# Edits to a minibinder against Hemicentin-2

The target was Hemicentin-2 from Trichonephila clavata, possibly a single domain of it.

Target sequence: MLGDSRDVVEGETLRLPCRFHSALGSSTTLYFWSRVNKEGKDNAAINAAALDPHYNIDFSPQEGKYDLLISKANYDKDNGKFECWLKEGGSGVDIYSVSYVVTVLNYNFNIFRLYAIS

Starting binder sequence: SKEEERREIIRAIEAVSDTIEIIVRFLSEHGGKLSPEKRRELEASLDYNIRFLRVKLESLRALQ

All structures and binding effects described here are computed predictions that have not been tested by experiment.

## The middle of helix 2

With E41N, the binder was predicted to bind far more tightly. Glu41, on binder helix 2, had made no steady contact, whereas Asn41 hydrogen-bonded to Asn47 in a target loop. The shorter, neutral amide probably paired better with that side chain. This mutant became the parent sequence.

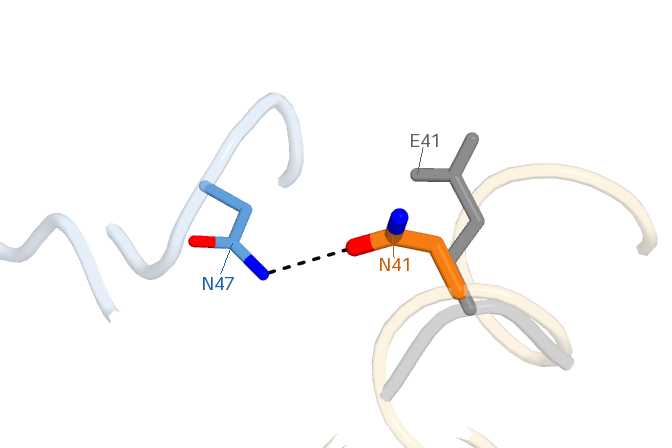
E41N near target Asn47, with the old side chain in gray, the new one in orange and target residues in blue. Dashes in these pictures mark polar contacts in a single prediction; the text counts only contacts that most of the models share.

In the S45N mutant, predicted recognition of the target was poorer. Binder Ser45 had only grazed target Leu30, while Asn45 packed against it and hydrogen-bonded to target Asn47 and the Thr28 backbone. These added contacts did not explain the decline, and the edit was set aside.

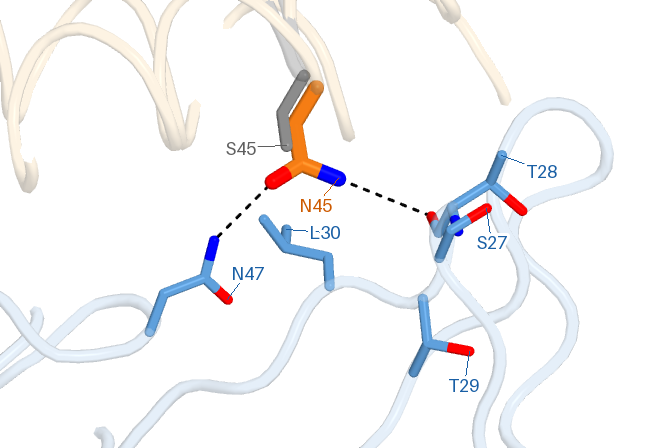
S45N with target Ser27, Thr28, Thr29, Leu30 and Asn47.

## Aromatic positions and their neighbors

Together, F26Y, K38R, S45Q and F52Q seemed to hurt predicted binding. On helix 1, Tyr26 gained backbone hydrogen bonds to target Ala49 and Ala50 but lost the phenylalanine's packing on Asn43 and Leu51. Arg38 lost target Ala49, and Gln52 lost target Ser91. Gln45 bonded to target Asn47 and the Thr29 backbone, while binder Asn41 lost its bond to Asn47. The new polar contacts may not have repaid these losses, and the parent sequence stayed.

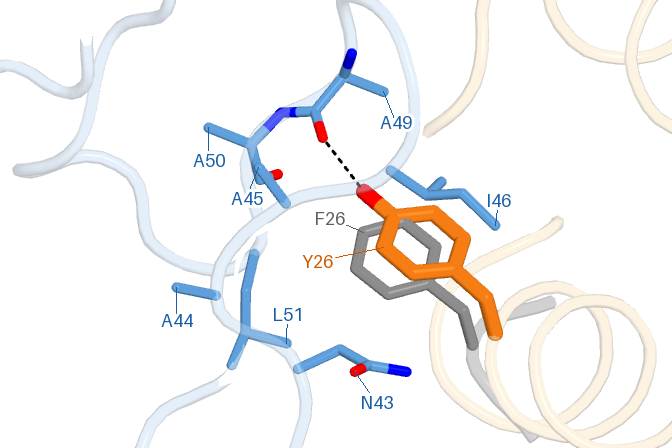
F26Y with target Asn43 to Ile46 and Ala49 to Leu51.

The predicted affinity of the A15G, K38R, Y48H and F52V mutant decreased sharply, and no reliable complex emerged. In the parent sequence, Tyr48 had rested on target Thr28 and Gly89, and Phe52 on Gly90 and Ser91. Glycines expose flat backbone that suits broad rings, so smaller side chains may have covered this loop poorly. Gly15 could also have weakened helix 1.

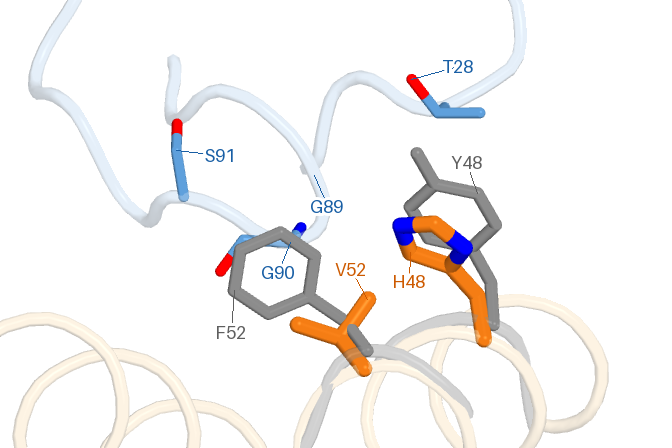
Y48H and F52V laid onto the earlier pose, with target Thr28, Gly89, Gly90 and Ser91.

Introducing L42E, S45L, Y48Q and N49Y greatly lowered predicted affinity and left the binder's placement uncertain. Binder Leu42 had packed on target Ile46 and Asn47, and binder Asn49 had hydrogen-bonded to the Gly90 backbone. Placing a charge against Ile46, replacing that amide or losing the Tyr48 ring could each have contributed. None of the edits was kept.

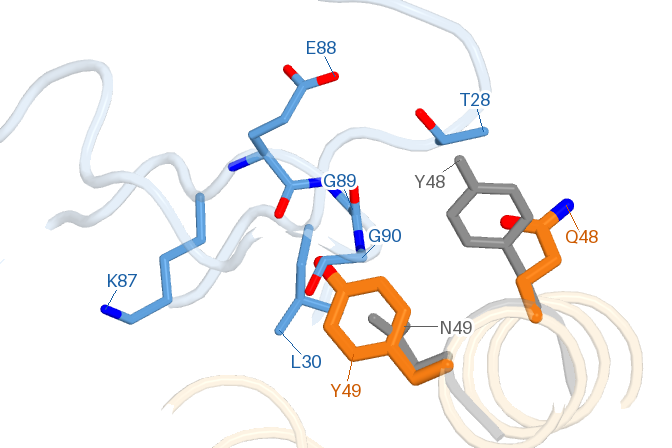
Y48Q and N49Y laid onto the earlier pose, with target Thr28, Leu30 and Lys87 to Gly90.

## Along helix 1

With A12R and I22A, the binder was predicted to bind more loosely. Arg12 reached the backbone of target Ser91, where Ala12 had made no steady contact. However, Ala22 gave up the isoleucine's packing on target Phe32, Ile46 and Lys87, and binder Ile23 lost target Leu30. Reduced nonpolar contact may have been costly in this background, and the pair was dropped.

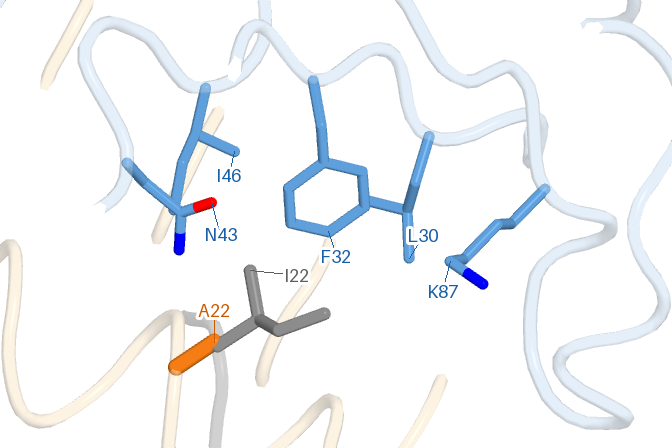
I22A with target Leu30, Phe32, Asn43, Ile46 and Lys87.

In the A12R and H30V mutant, predicted recognition was better. Arg12 only brushed target Ser91 and Val93, while Val30 packed on target Leu51 as His30 had. Valine may have been the better partner for leucine, although its effect was not isolated. Both edits entered the parent sequence, in which binder Glu29 now lay near the similarly charged target Asp42.

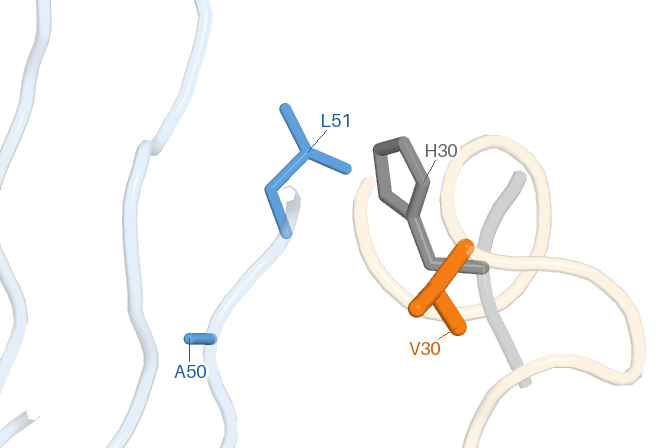
H30V with target Ala50 and Leu51.

The E29K and S45N edits together seemed to do nothing to predicted binding. Lys29 replaced the like-charge pairing with a salt bridge to target Asp42 and packed on Leu51. Asn45 again contacted target Thr28, Leu30 and Asn47, while binder Ala15 lost target Gly92. A gain from the lysine may have offset a cost from the asparagine. The parent sequence was unchanged.

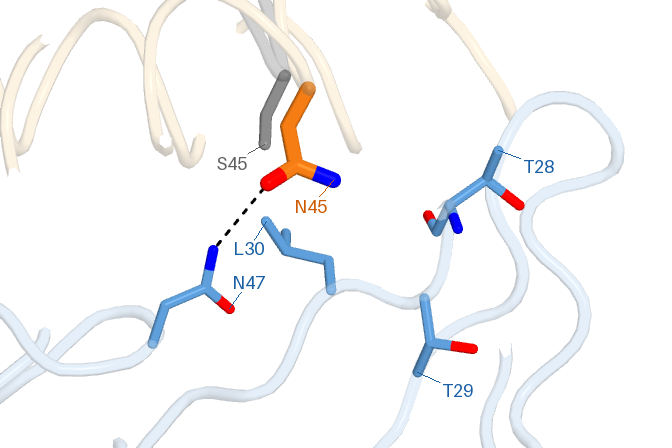
S45N with target Thr28, Thr29, Leu30 and Asn47.

## Facing the target's loops

The predicted affinity of the A15M, V16R, R25Q and F52N mutant decreased steeply, with no dependable binding geometry. Binder Ala15, Val16 and Phe52 had all lain against the target loop from Gly90 to Gly92, whereas Arg25 had scarcely reached target Lys41. Longer side chains at 15 and 16 may have crowded the loop just as Asn52 uncovered it.

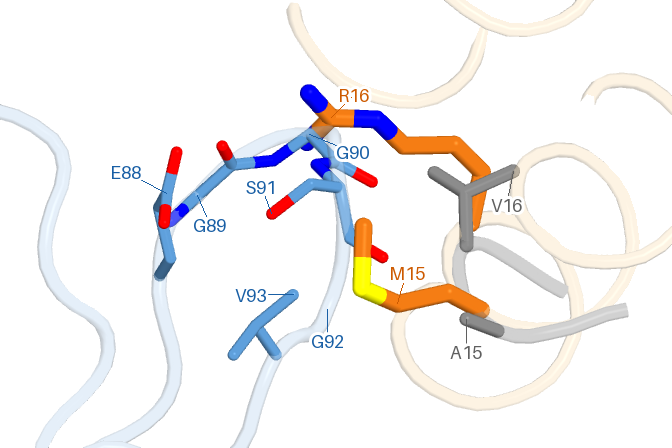
A15M and V16R laid onto the earlier pose, with target Glu88 to Val93.

Introducing A15N, F26L, S45D and Y48K lowered predicted affinity severely, and the complex could not be modeled with confidence. Binder Phe26 had spanned target Asn43, Ala45, Ile46 and Ala49 to Leu51, a largely nonpolar patch. Removing both this ring and that of Tyr48 plausibly weakened two parts of the interface at once. The parent sequence was retained.

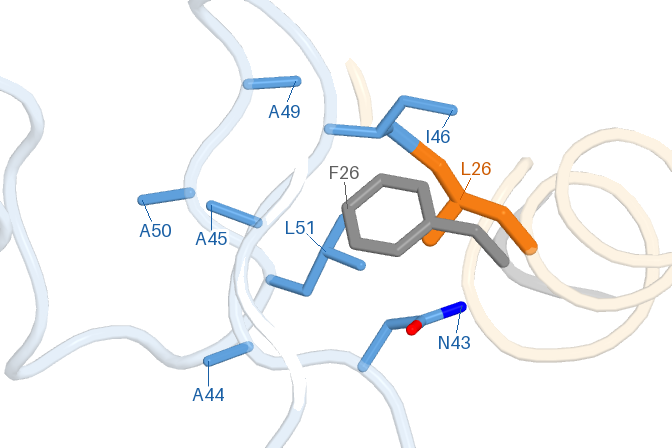
F26L with target Asn43 to Ile46 and Ala49 to Leu51.

## Central and outlying positions

With I22A, E29K, S45N and S59A, the binder was predicted to bind more tightly. Lys29 formed its salt bridge to target Asp42, and Asn45 packed on target Leu30 without its earlier hydrogen bonds. Ala22 only skimmed target Phe32, Asn43 and Ile46, and position 59 made no steady contact before or after. The contacts did not fully explain the gain, since I22A and S45N had each appeared in poorer mutants. All four edits were carried forward.

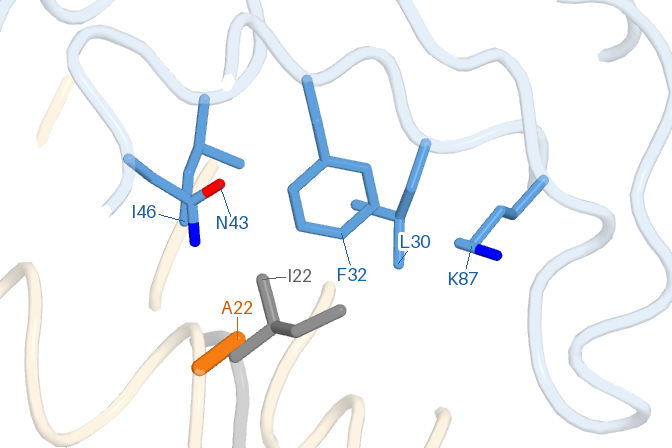
I22A with target Leu30, Phe32, Asn43, Ile46 and Lys87.

In the D18E mutant, predicted recognition was intact. Neither acid at this helix 1 position engaged the target steadily, so the extra methylene presumably mattered little. The parent sequence kept Asp18.

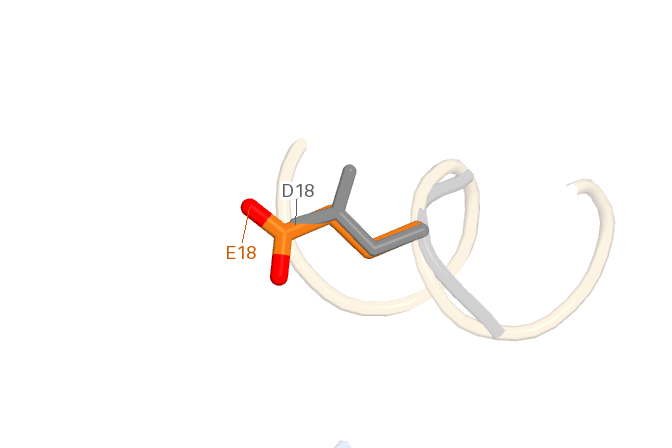
D18E, with no target residue close enough to be drawn.

## Helix 2 and the glycine-rich loop

The N49I edit seemed to hurt predicted binding badly, leaving no trustworthy pose. Binder Asn49 had hydrogen-bonded to the backbone of target Gly90, which an isoleucine side chain cannot do. Because the edit stood alone, it implicated this position directly, probably through the lost bond or the branched shape.

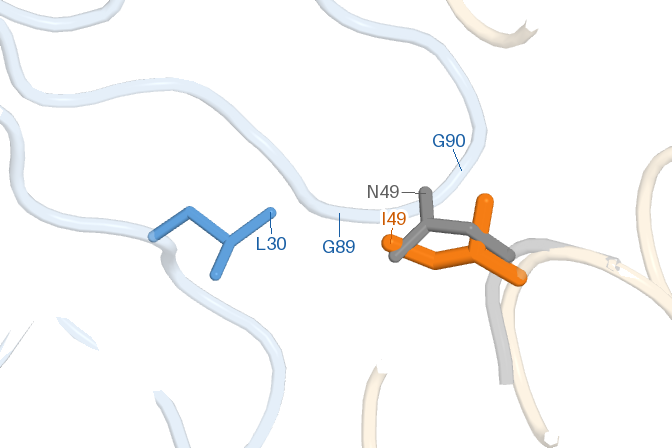
N49I laid onto the earlier pose, with target Leu30, Gly89 and Gly90.

The predicted affinity of the N45Y and Y48F mutant decreased greatly, and its docking was unresolved. Binder Asn45 had sat against target Leu30, where a tyrosine may have been too bulky. Phe48 kept a ring but lacked the hydroxyl of the residue that had covered target Thr28 and Gly89. Neither edit was adopted.

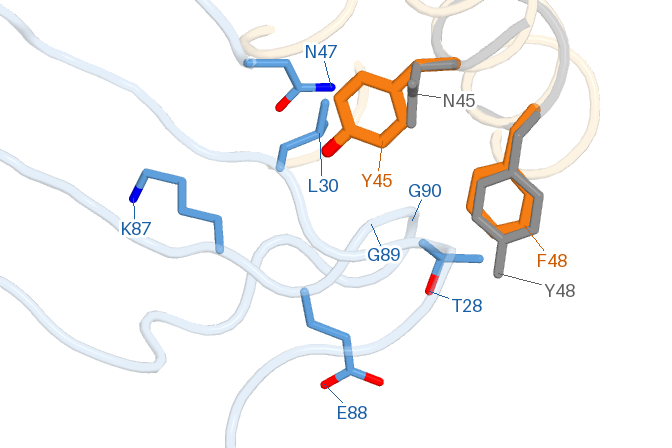
N45Y and Y48F laid onto the earlier pose, with target Thr28, Leu30, Asn47 and Lys87 to Gly90.

## Around target Asp42, Ile46 and Leu51

Introducing F26G, K29R, N49F and F52V lowered predicted affinity drastically and gave no credible complex. Although Arg29 kept the positive charge, the binder lost the Phe26 ring from the patch around target Ile46, and both the Asn49 amide and the Phe52 ring from target Gly90. Any of these losses might have sufficed.

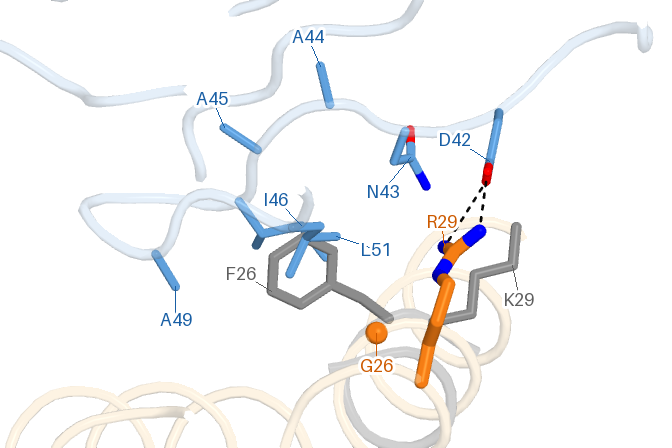
F26G and K29R with target Asp42 to Ile46, Ala49 and Leu51.

With K29R alone, the binder was predicted to bind about as tightly as the parent sequence. Arg29 preserved the salt bridge to target Asp42 and the packing on Leu51, though it also approached the positive target Arg35. Either basic residue appeared adequate, and Lys29 stayed.

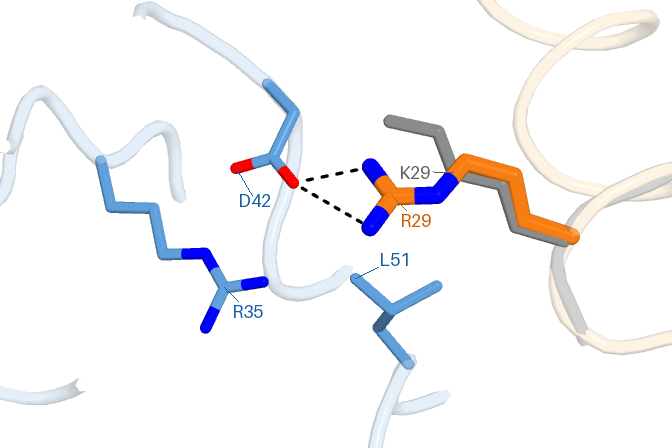
K29R with target Arg35, Asp42 and Leu51.

In the A22I, I23F, N45K and Y48F mutant, predicted recognition was poorer. Ile22 packed on target Phe32, Phe23 on Leu30, Phe32 and Ile46, and Lys45 bonded to the target's Ser27 backbone. However, Phe48 lost target Thr28, and binder Asn41 no longer bonded to target Asn47. The added bulk may have displaced useful contacts, and the edits were discarded.

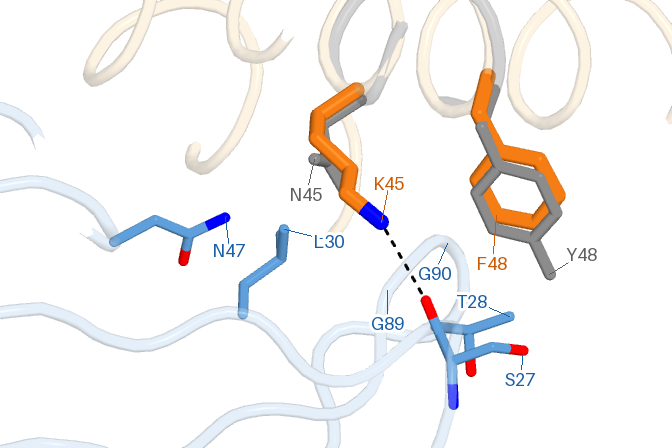
N45K and Y48F with target Ser27, Thr28, Leu30, Asn47, Gly89 and Gly90.

The F26W edit seemed to hurt predicted binding greatly. Trp26 reached target Asn43 and Ala44 and hydrogen-bonded to the Ala49 backbone, but lost the phenylalanine's packing on Ala49 and Ala50. Binder Arg12 and Lys38 also lost packing on target Ser91 and Ala49, respectively, while Leu42 and Asn45 gained contacts with target Asn47. The larger ring may have shifted the binder, although the contacts hardly explained so large a decline. Phe26 was kept.

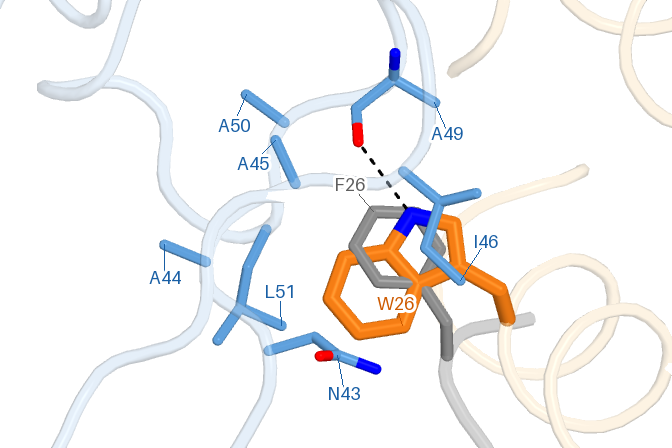
F26W with target Asn43 to Ile46 and Ala49 to Leu51.

## The interface as a whole

The best design carried A12R, I22A, E29K, H30V, E41N, S45N and S59A. It had a confidently modeled interface and was predicted to bind far better than the starting binder.

Final binder sequence: SKEEERREIIRRIEAVSDTIEAIVRFLSKVGGKLSPEKRRNLEANLDYNIRFLRVKLEALRALQ

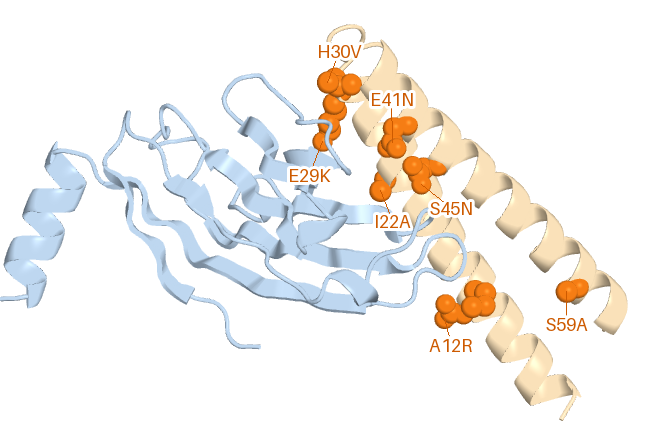
The final complex, with the target in pale blue, the binder in pale orange and side chains that differ from the start as orange spheres.

The predictions favored a binder that covered two target surfaces. On the stretch from target Asp42 to Leu51, they favored phenylalanine at binder position 26, asparagine at 41 to bond with Asn47, and, less certainly, lysine or arginine at 29 opposite Asp42. Binder Leu34, Lys38 and Leu42 supplied the surrounding packing. On the target loop from Gly89 to Ser91, they favored a backbone hydrogen bond from binder Asn49, flanked by the rings of Tyr48 and Phe52 and supported by Val16 and Arg12. Those two rings were only ever replaced alongside other edits, so their importance was inferred.

The predictions argued most clearly against tryptophan at 26 and isoleucine at 49, and more tentatively against large side chains at 15, 16 and 45. The preferred residues at 22 and 45 appeared to depend on the rest of the sequence, and extra hydrogen bonds alone did not reliably improve predicted binding.